# Antibody contacts on a charged helix of a DNA methyltransferase

A protein surface that mixes acidic, basic and small nonpolar side chains poses a difficult problem for a binder, which must replace the water around charged groups while fitting the shape between them. The site examined here, a helix and its neighbouring loops, lay on the DNA-binding domain of 6-O-methylguanine DNA methyltransferase from Planctomycetota. The binder was an antibody Fv. All structures and outcomes were predicted by a model, and none was measured.

Target sequence: MLTEFQLKMENAVLGLRPGEVVSFGDIAAAAGRPAAARAAGRMLSQSMDTLPWWRVVYSDGQLPPCNPSVQAERLAEEGVQLAAFRVVRSPLGRFKK

Starting design: VH: QVQLQESGPGLVKPSETLSLTCTVSGFSISDSFLHWVRQAPGKGLEWLGVIYSGFKPDYNTPFTSRLTISVDTSKNQFSLKLSSVTAADTAVYYCARLGKEGLGHWGQGTLVTVSS VL: EIVLTQSPDFQSVTPKEKVTITCRASQSVSNALHWYQQKPDQSPKLLIKHASTLLSGIPSRFSGSGSGTDFTLTINSLEAEDAATYYCQQQQSSPRTFGQGTKLEIK

Here is the predicted structure of the unmutated complex.
Amino acid sequence: MLTEFQLKMENAVLGLRPGEVVSFGDIAAAAGRPAAARAAGRMLSQSMDTLPWWRVVYSDGQLPPCNPSVQAERLAEEGVQLAAFRVVRSPLGRFKK
Amino acid sequence: QVQLQESGPGLVKPSETLSLTCTVSGFSISDSFLHWVRQAPGKGLEWLGVIYSGFKPDYNTPFTSRLTISVDTSKNQFSLKLSSVTAADTAVYYCARLGKEGLGHWGQGTLVTVSS
Amino acid sequence: EIVLTQSPDFQSVTPKEKVTITCRASQSVSNALHWYQQKPDQSPKLLIKHASTLLSGIPSRFSGSGSGTDFTLTINSLEAEDAATYYCQQQQSSPRTFGQGTKLEIK
Repeated sequence: MLTEFQLKMENAVLGLRPGEVVSFGDIAAAAGRPAAARAAGRMLSQSMDTLPWWRVVYSDGQLPPCNPSVQAERLAEEGVQLAAFRVVRSPLGRFKK
Repeated sequence: QVQLQESGPGLVKPSETLSLTCTVSGFSISDSFLHWVRQAPGKGLEWLGVIYSGFKPDYNTPFTSRLTISVDTSKNQFSLKLSSVTAADTAVYYCARLGKEGLGHWGQGTLVTVSS
Repeated sequence: EIVLTQSPDFQSVTPKEKVTITCRASQSVSNALHWYQQKPDQSPKLLIKHASTLLSGIPSRFSGSGSGTDFTLTINSLEAEDAATYYCQQQQSSPRTFGQGTKLEIK
């Protein structure tokens, strides 16, 4: 069952470009519920074959524990800089600097 | 220019540990995803594992109890140890680096034969 | 574990003909599917990443297509130097896996 909130979160993730990294909280905020970061996490865990899930991380840059070596490789291919499975700098998004 | 080269003994006895080293140049080993892949004679490619920044490696499931991948940044090397080998572990072993162009840099491969 | 099944296992082909190799995944890998060429006694060479992106220096006769579970490598006009074994490989989930390979020989 997809609510309006869930559809907005999916659209926010689908709009992420290569090298654009945001947090789960950023996705929830873009969908109108900034305190609902866990809902963004649940949505992504259920949609890993249809959404660019690797572009979403924790707010401090830490990669989630599910498939971190896969996520890190996908991010590195898009020009994202990582240290010890944490995003340090990305071309676009929250970690741009 | 990016280069990788495998080295180690070509012959290992059953039940012993296979130990290989990949010496690298032309990139920062600490910022690279480094893979081991093997190929039994006449067979296909088999992914063994990957290591990043000296952190916990990610191993292919059948190898989690026998395989150790590690990095020595001071020597520009990363290594593979595979314990308790059998004839089924006879293969050409490749090291490879994931870069911006994908897994595009491979060593030449080294044959390891497991035989008494 | 995601199993990749290639077809055919072997094909004897005539130069200048179009060659199609398929790779089927046991579950969706989205576009995280790569193609490699391996000539005898050589290391694998990455041809195509993410289903359809041709690597720099790879001839334009090579192309890739597909998403999800069904992928195709195409060689539009086969050259003699294209005789090799071709592998697909998925990067969607760990462990990374390869297809069993497709060997192309020149008639």

Binder residues carry the prefix H: for the heavy chain or L: for the light chain, and unprefixed residues belong to the target. Numbering is sequential along each chain and follows no antibody scheme. Each candidate was made from, and compared with, the best design so far, called the template.

## The target helix and its borders

For the first candidate, L:N31D with L:Q91D, weaker binding was computed. In the starting design, L:Asn31 in CDR-L1 hydrogen-bonded to Arg74, and L:Gln91 in CDR-L3 to Glu73. Both amides became carboxylates near a helix that also carried Glu77, so charge repulsion was one possible cause. The candidate could not be placed reliably on the target, however, and neither mutation could be blamed alone.

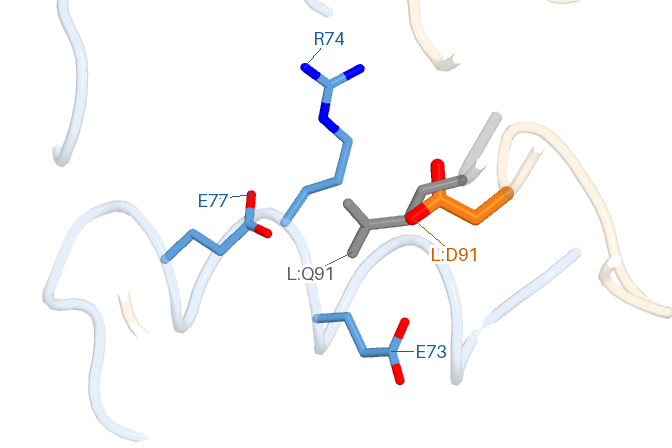
L:Q91D is shown near Glu73, Arg74 and Glu77, with the old side chain in gray, the new one in orange and the target's residues in blue. These views use one predicted model apiece and draw its polar contacts as dashes; the description keeps to bonds found in a majority of the models.

Variant L:N31G was predicted to bind about as well as the template. Glycine gave up the hydrogen bond to Arg74, while neighbouring L:Ser30 came to rest against Asp49 and bonded to its backbone. Either the new contacts offset the loss or the asparagine had contributed little. The template was kept.

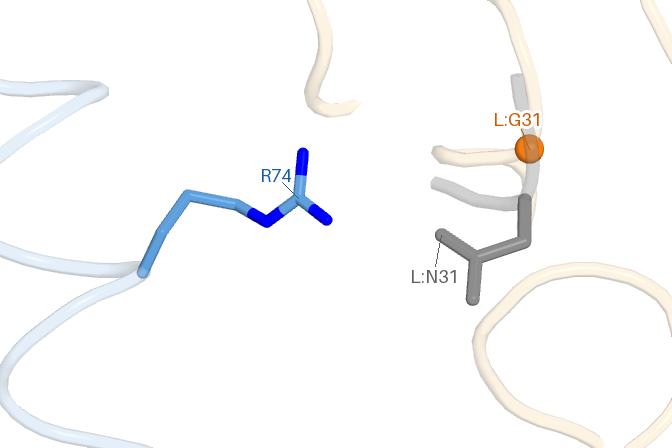
L:N31G is shown with Arg74.

Following H:F55M and H:G102H, the modelled complex showed essentially unchanged binding. In CDR-H2, H:Phe55 had lain against Ala84 and Phe85, and methionine preserved nonpolar contact through Ala72 and Phe85. In CDR-H3, H:Gly102 had only grazed Glu77, and histidine found no lasting partner. Neither mutation was carried forward.

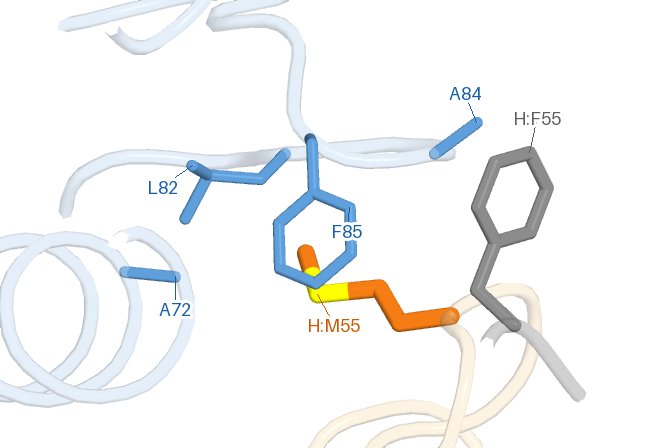
H:F55M is shown with Ala72, Leu82, Ala84 and Phe85.

The pair H:D58L and H:G102R gave weaker computed binding. H:Asp58 in CDR-H2 had touched Ser69 and hydrogen-bonded to it, a bond that a leucine side chain cannot make. Arginine at H:102 offered a charge complementary to Glu77, but also put a long side chain where there had been none. No dependable structure emerged to separate these effects.

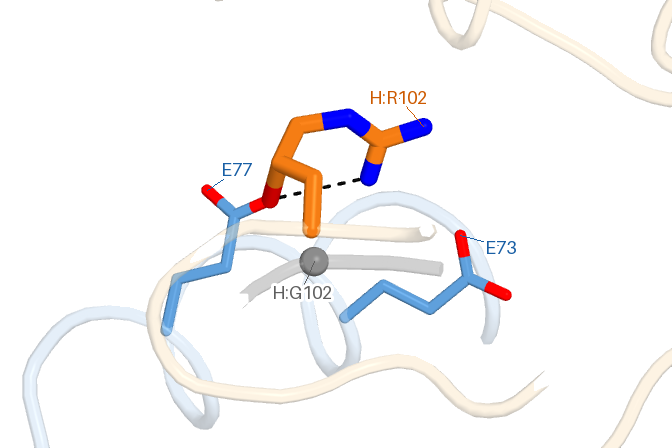
H:G102R is shown with Glu73 and Glu77.

## CDR-L3 and the heavy-chain loops

The variant carrying L:S28R and L:R96N was predicted to be a severely compromised binder. L:Ser28 had rested on Asp49. L:Arg96 in CDR-L3 had hydrogen-bonded to the backbone and side chain of Ser69, packed against Val70 and formed a salt bridge with Glu73. Asparagine lacks the reach and charge for this arrangement, which plausibly mattered, although the new binding geometry was unresolved and L:S28R may have contributed.

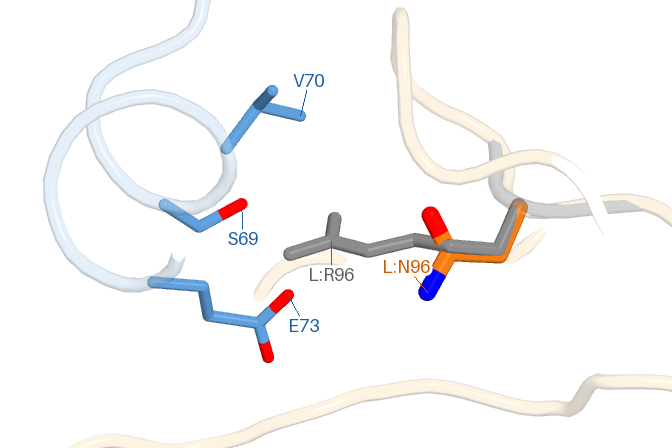
L:R96N, laid onto the template's pose, is shown with Ser69, Val70 and Glu73.

After H:Y52Q and H:L98R, predicted binding stayed about the same. H:Tyr52 in CDR-H2 had packed against Leu82 and bonded to its backbone, whereas glutamine made no persistent contact. At H:98 in CDR-H3, arginine retained the leucine's packing against Glu73 and added a salt bridge to Glu77. A gain and a loss may have cancelled, and the template stood.

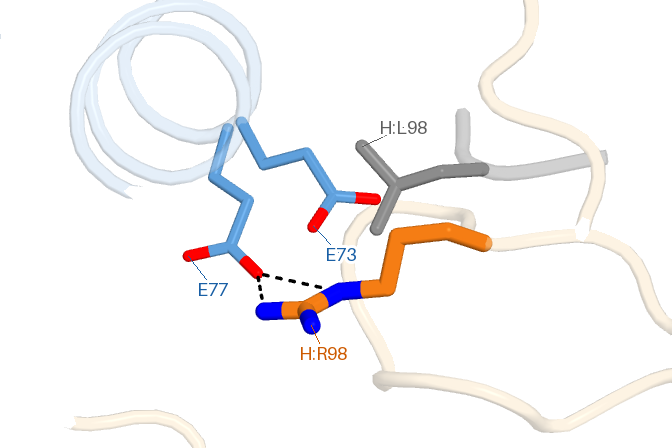
H:L98R is shown with Glu73 and Glu77.

For L:Q92W with L:R96F, much weaker binding was computed. L:Gln92 had hydrogen-bonded to the backbone of Met48, so this candidate replaced polar contact residues in CDR-L3 with bulky aromatics. Phenylalanine could supply neither the arginine's bonds to Ser69 nor its charge pairing with Glu73. The model settled on no trustworthy placement.

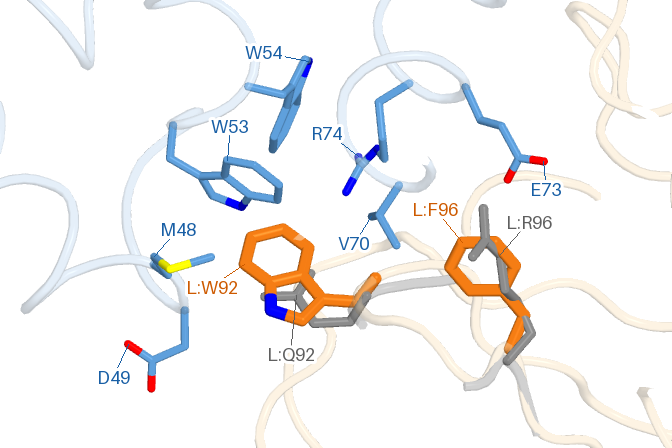
L:Q92W and L:R96F, laid onto the template's pose, are shown with Met48, Asp49, Trp53, Trp54, Val70, Glu73 and Arg74.

Variant H:Y52L with L:R96M behaved in the model as a far poorer binder. Leucine removed the tyrosine that had bonded to Leu82. Methionine kept a long, flexible chain at L:96 but had no guanidinium group for Ser69 and Glu73. Although the orientation was uncertain and the mutations were paired, the result suggested that nonpolar length alone could not replace the arginine.

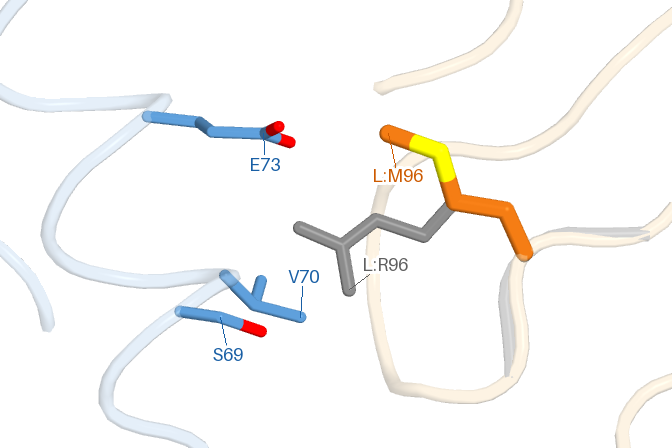
L:R96M, laid onto the template's pose, is shown with Ser69, Val70 and Glu73.

Following H:F55M alone, the complex showed no clear change in predicted binding. Methionine lay against Ala84 and Phe85, as phenylalanine had. This patch appeared to accept a flexible nonpolar side chain as readily as a ring, and the starting design remained the template.

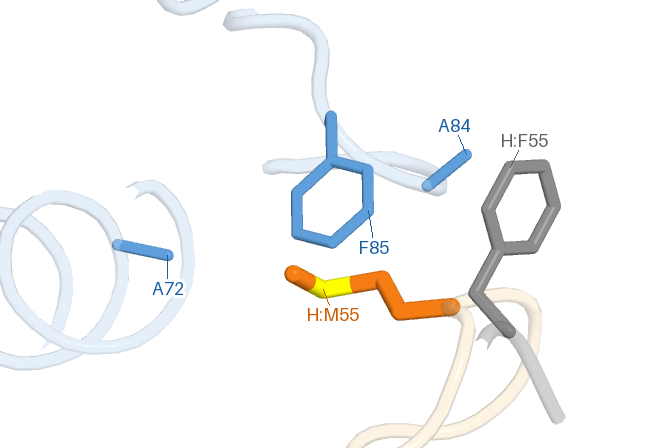
H:F55M is shown with Ala72, Ala84 and Phe85.

For H:Y52S with H:L98F, tighter binding was computed, and this candidate became the template. Serine lost the tyrosine's contacts with Leu82, while H:Phe98 extended the packing at its position from Glu73 to Glu77. L:Ser30 also gained contact with Asp49. A broad ring can cover the methylene groups of glutamates one helical turn apart, which may explain the gain, but neither mutation was tested alone. The Leu82 contacts were evidently dispensable in this combination.

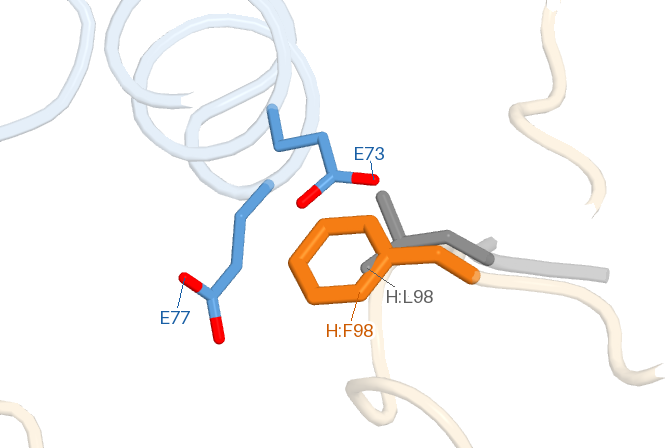
H:L98F is shown with Glu73 and Glu77.

## The surroundings of Glu73

The variant combining L:A32V and L:R96S was predicted to bind far more weakly than the new template. L:Ala32 had made only glancing contact with Arg74, and valine added branched bulk there. Serine at L:96 was uncharged and probably too short to span Ser69, Val70 and Glu73. No reliable complex was obtained, but the outcome matched the earlier candidates lacking this arginine.

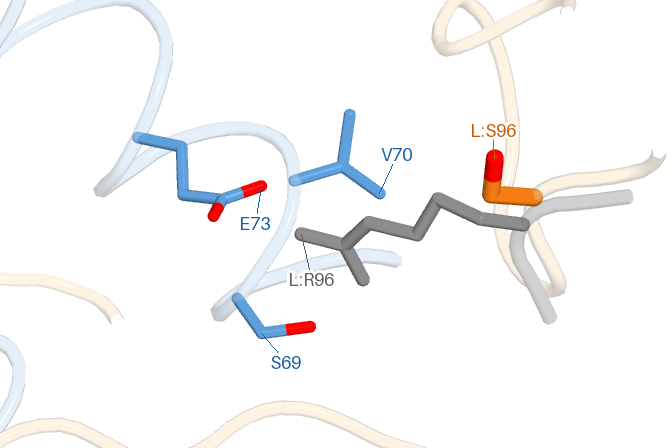
L:R96S is shown with Ser69, Val70 and Glu73.

Following L:Q91D, the modelled complex showed improved binding, and the mutation joined the template. The glutamine's hydrogen bond to Glu73 gave way to a carboxylate close to that same acidic residue. Such an arrangement would ordinarily be repulsive, so the contacts did not explain the gain. The mutation had fared differently in the first candidate, where it accompanied L:N31D on the original heavy chain.

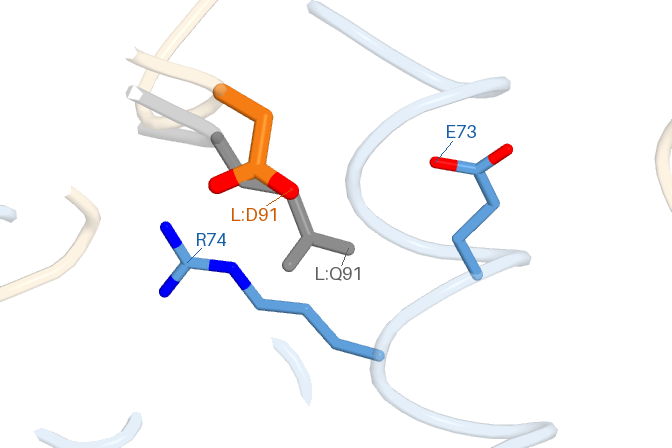
L:Q91D is shown with Glu73 and Arg74.

For L:R96K, much weaker binding was computed. Lysine preserved the salt bridge with Glu73 but lost the hydrogen bonds to Ser69 and the packing against Ser69 and Val70. This single mutation isolated the position and indicated that positive charge was insufficient. The flat guanidinium group of arginine, which donates hydrogen bonds in several directions, probably engaged these residues together in a way that lysine's amine could not.

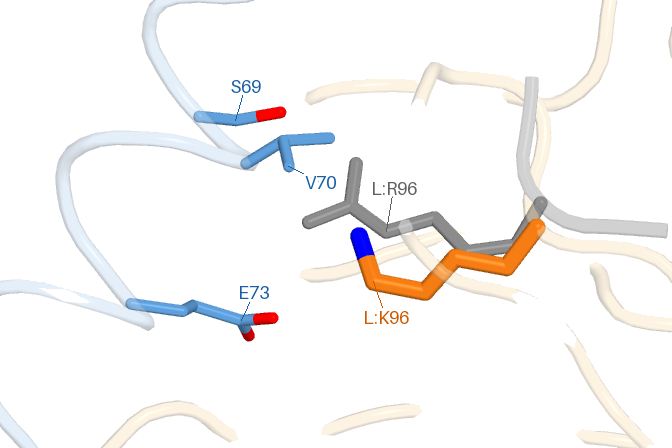
L:R96K is shown with Ser69, Val70 and Glu73.

Variant H:F98R with H:G99S was modelled as roughly equivalent to the template and was not adopted. H:Arg98 packed against Glu73 and Glu77 and formed salt bridges with both, while H:Ser99 merely brushed Glu77, as glycine had. The close approach of L:Asp91 to Glu73 disappeared, as did the contact of L:Ser28 with Asp49. The apparently better charge pairing brought no net benefit, perhaps because removing water from the charged groups offset it.

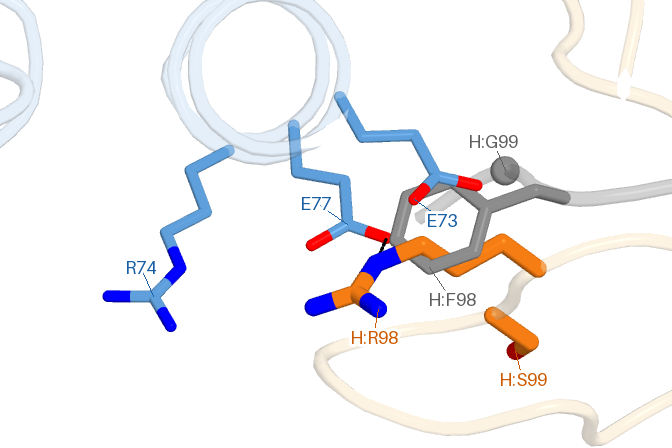
H:F98R and H:G99S are shown with Glu73, Arg74 and Glu77.

## The Met48 and Phe85 flanks

After L:Q92Y, the complex showed impaired binding in the prediction. In this template, L:Gln92 hydrogen-bonded to both Arg74 and the backbone of Met48, whereas tyrosine only leaned against Met48. L:Ser28 also lost contact with Asp49, and a new backbone hydrogen bond between H:Gly54 and Ala84 did not compensate. The position seemed better served by an amide's hydrogen bonds than by aromatic packing.

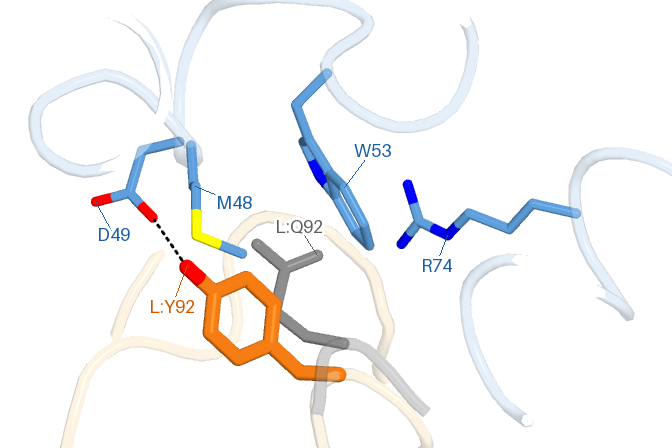
L:Q92Y is shown with Met48, Asp49, Trp53 and Arg74.

The pair H:F55M and L:N31D gave tighter computed binding and was carried forward. L:Asn31 had no stable target contact in this template, and aspartate formed a salt bridge with Arg74, which ceased to bond to L:Gln92. H:Phe55 had touched Ala72, Ala83 and Phe85, of which methionine retained only Phe85. Because H:F55M had been neutral earlier, the salt bridge was a plausible source of the gain, although neither mutation was isolated on this template.

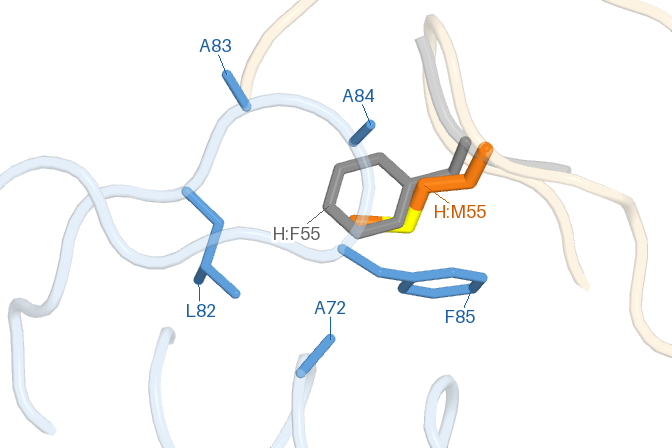
H:F55M is shown with Ala72, Leu82, Ala83, Ala84 and Phe85.

Variant H:G54W with H:G99Y was predicted to be a greatly weakened binder. The glycines had only skimmed Ala84 and Glu77, respectively. H:Trp54 packed against Ala72, Leu82 and Ala83 and made a backbone hydrogen bond with Ala84, while H:Tyr99 found no consistent partner. In the light chain, L:Ser28 gained a hydrogen bond to Asp49, but the salt bridge from L:Asp31 to Arg74 and the hydrogen bond from L:His50 to Glu77 were lost. The added bulk may have shifted the antibody or reshaped its loops at the expense of those polar contacts.

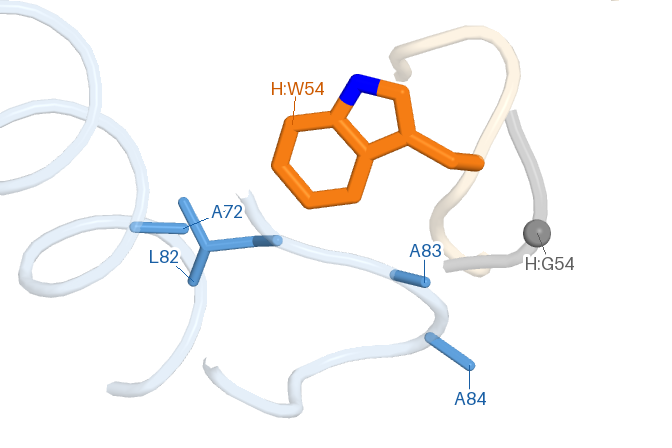
H:G54W is shown with Ala72, Leu82, Ala83 and Ala84.

## The interface as a whole

The best design carried H:Y52S, H:F55M, H:L98F, L:N31D and L:Q91D. It was predicted to bind far better than the starting design, and its interface was modelled with moderate confidence.

Final design: VH: QVQLQESGPGLVKPSETLSLTCTVSGFSISDSFLHWVRQAPGKGLEWLGVISSGMKPDYNTPFTSRLTISVDTSKNQFSLKLSSVTAADTAVYYCARFGKEGLGHWGQGTLVTVSS VL: EIVLTQSPDFQSVTPKEKVTITCRASQSVSDALHWYQQKPDQSPKLLIKHASTLLSGIPSRFSGSGSGTDFTLTINSLEAEDAATYYCQQDQSSPRTFGQGTKLEIK

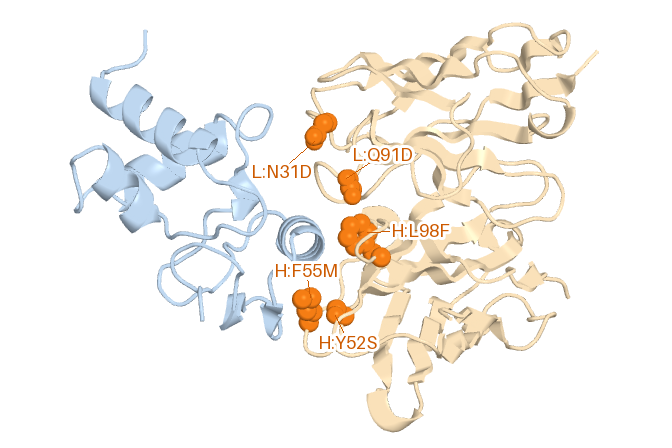
The whole final complex is shown with the target in pale blue, the binder in pale orange and the side chains that differ from the start as orange spheres.

The predictions most clearly favored arginine at L:96, where it engaged Ser69, Val70 and Glu73 together. Around it, the best design retained H:Asp58 at Ser69, H:His35 at Glu73, L:His50 at Glu77, the backbone of L:Ser94 at Asn67, and H:Phe33 across Ala72, Glu73 and Ala76, although none of these was tested individually. Position H:98 suited a large side chain spanning Glu73 and Glu77, either phenylalanine or arginine. The model also favored glutamine at L:92 for the Met48 backbone and, alongside H:F55M, aspartate at L:31 opposite Arg74. Either phenylalanine or methionine served at H:55 beside Phe85, and H:52 could be small.

The predictions argued against any tested replacement of L:Arg96, including lysine, and against aromatic residues at L:92. They also disfavored large rings at H:54 and H:99 together, and H:D58L combined with H:G102R. The preference for acids depended on context: aspartates at L:31 and L:91 together weakened predicted binding in the starting design, yet both belonged to the best one, where the heavy chain had also changed.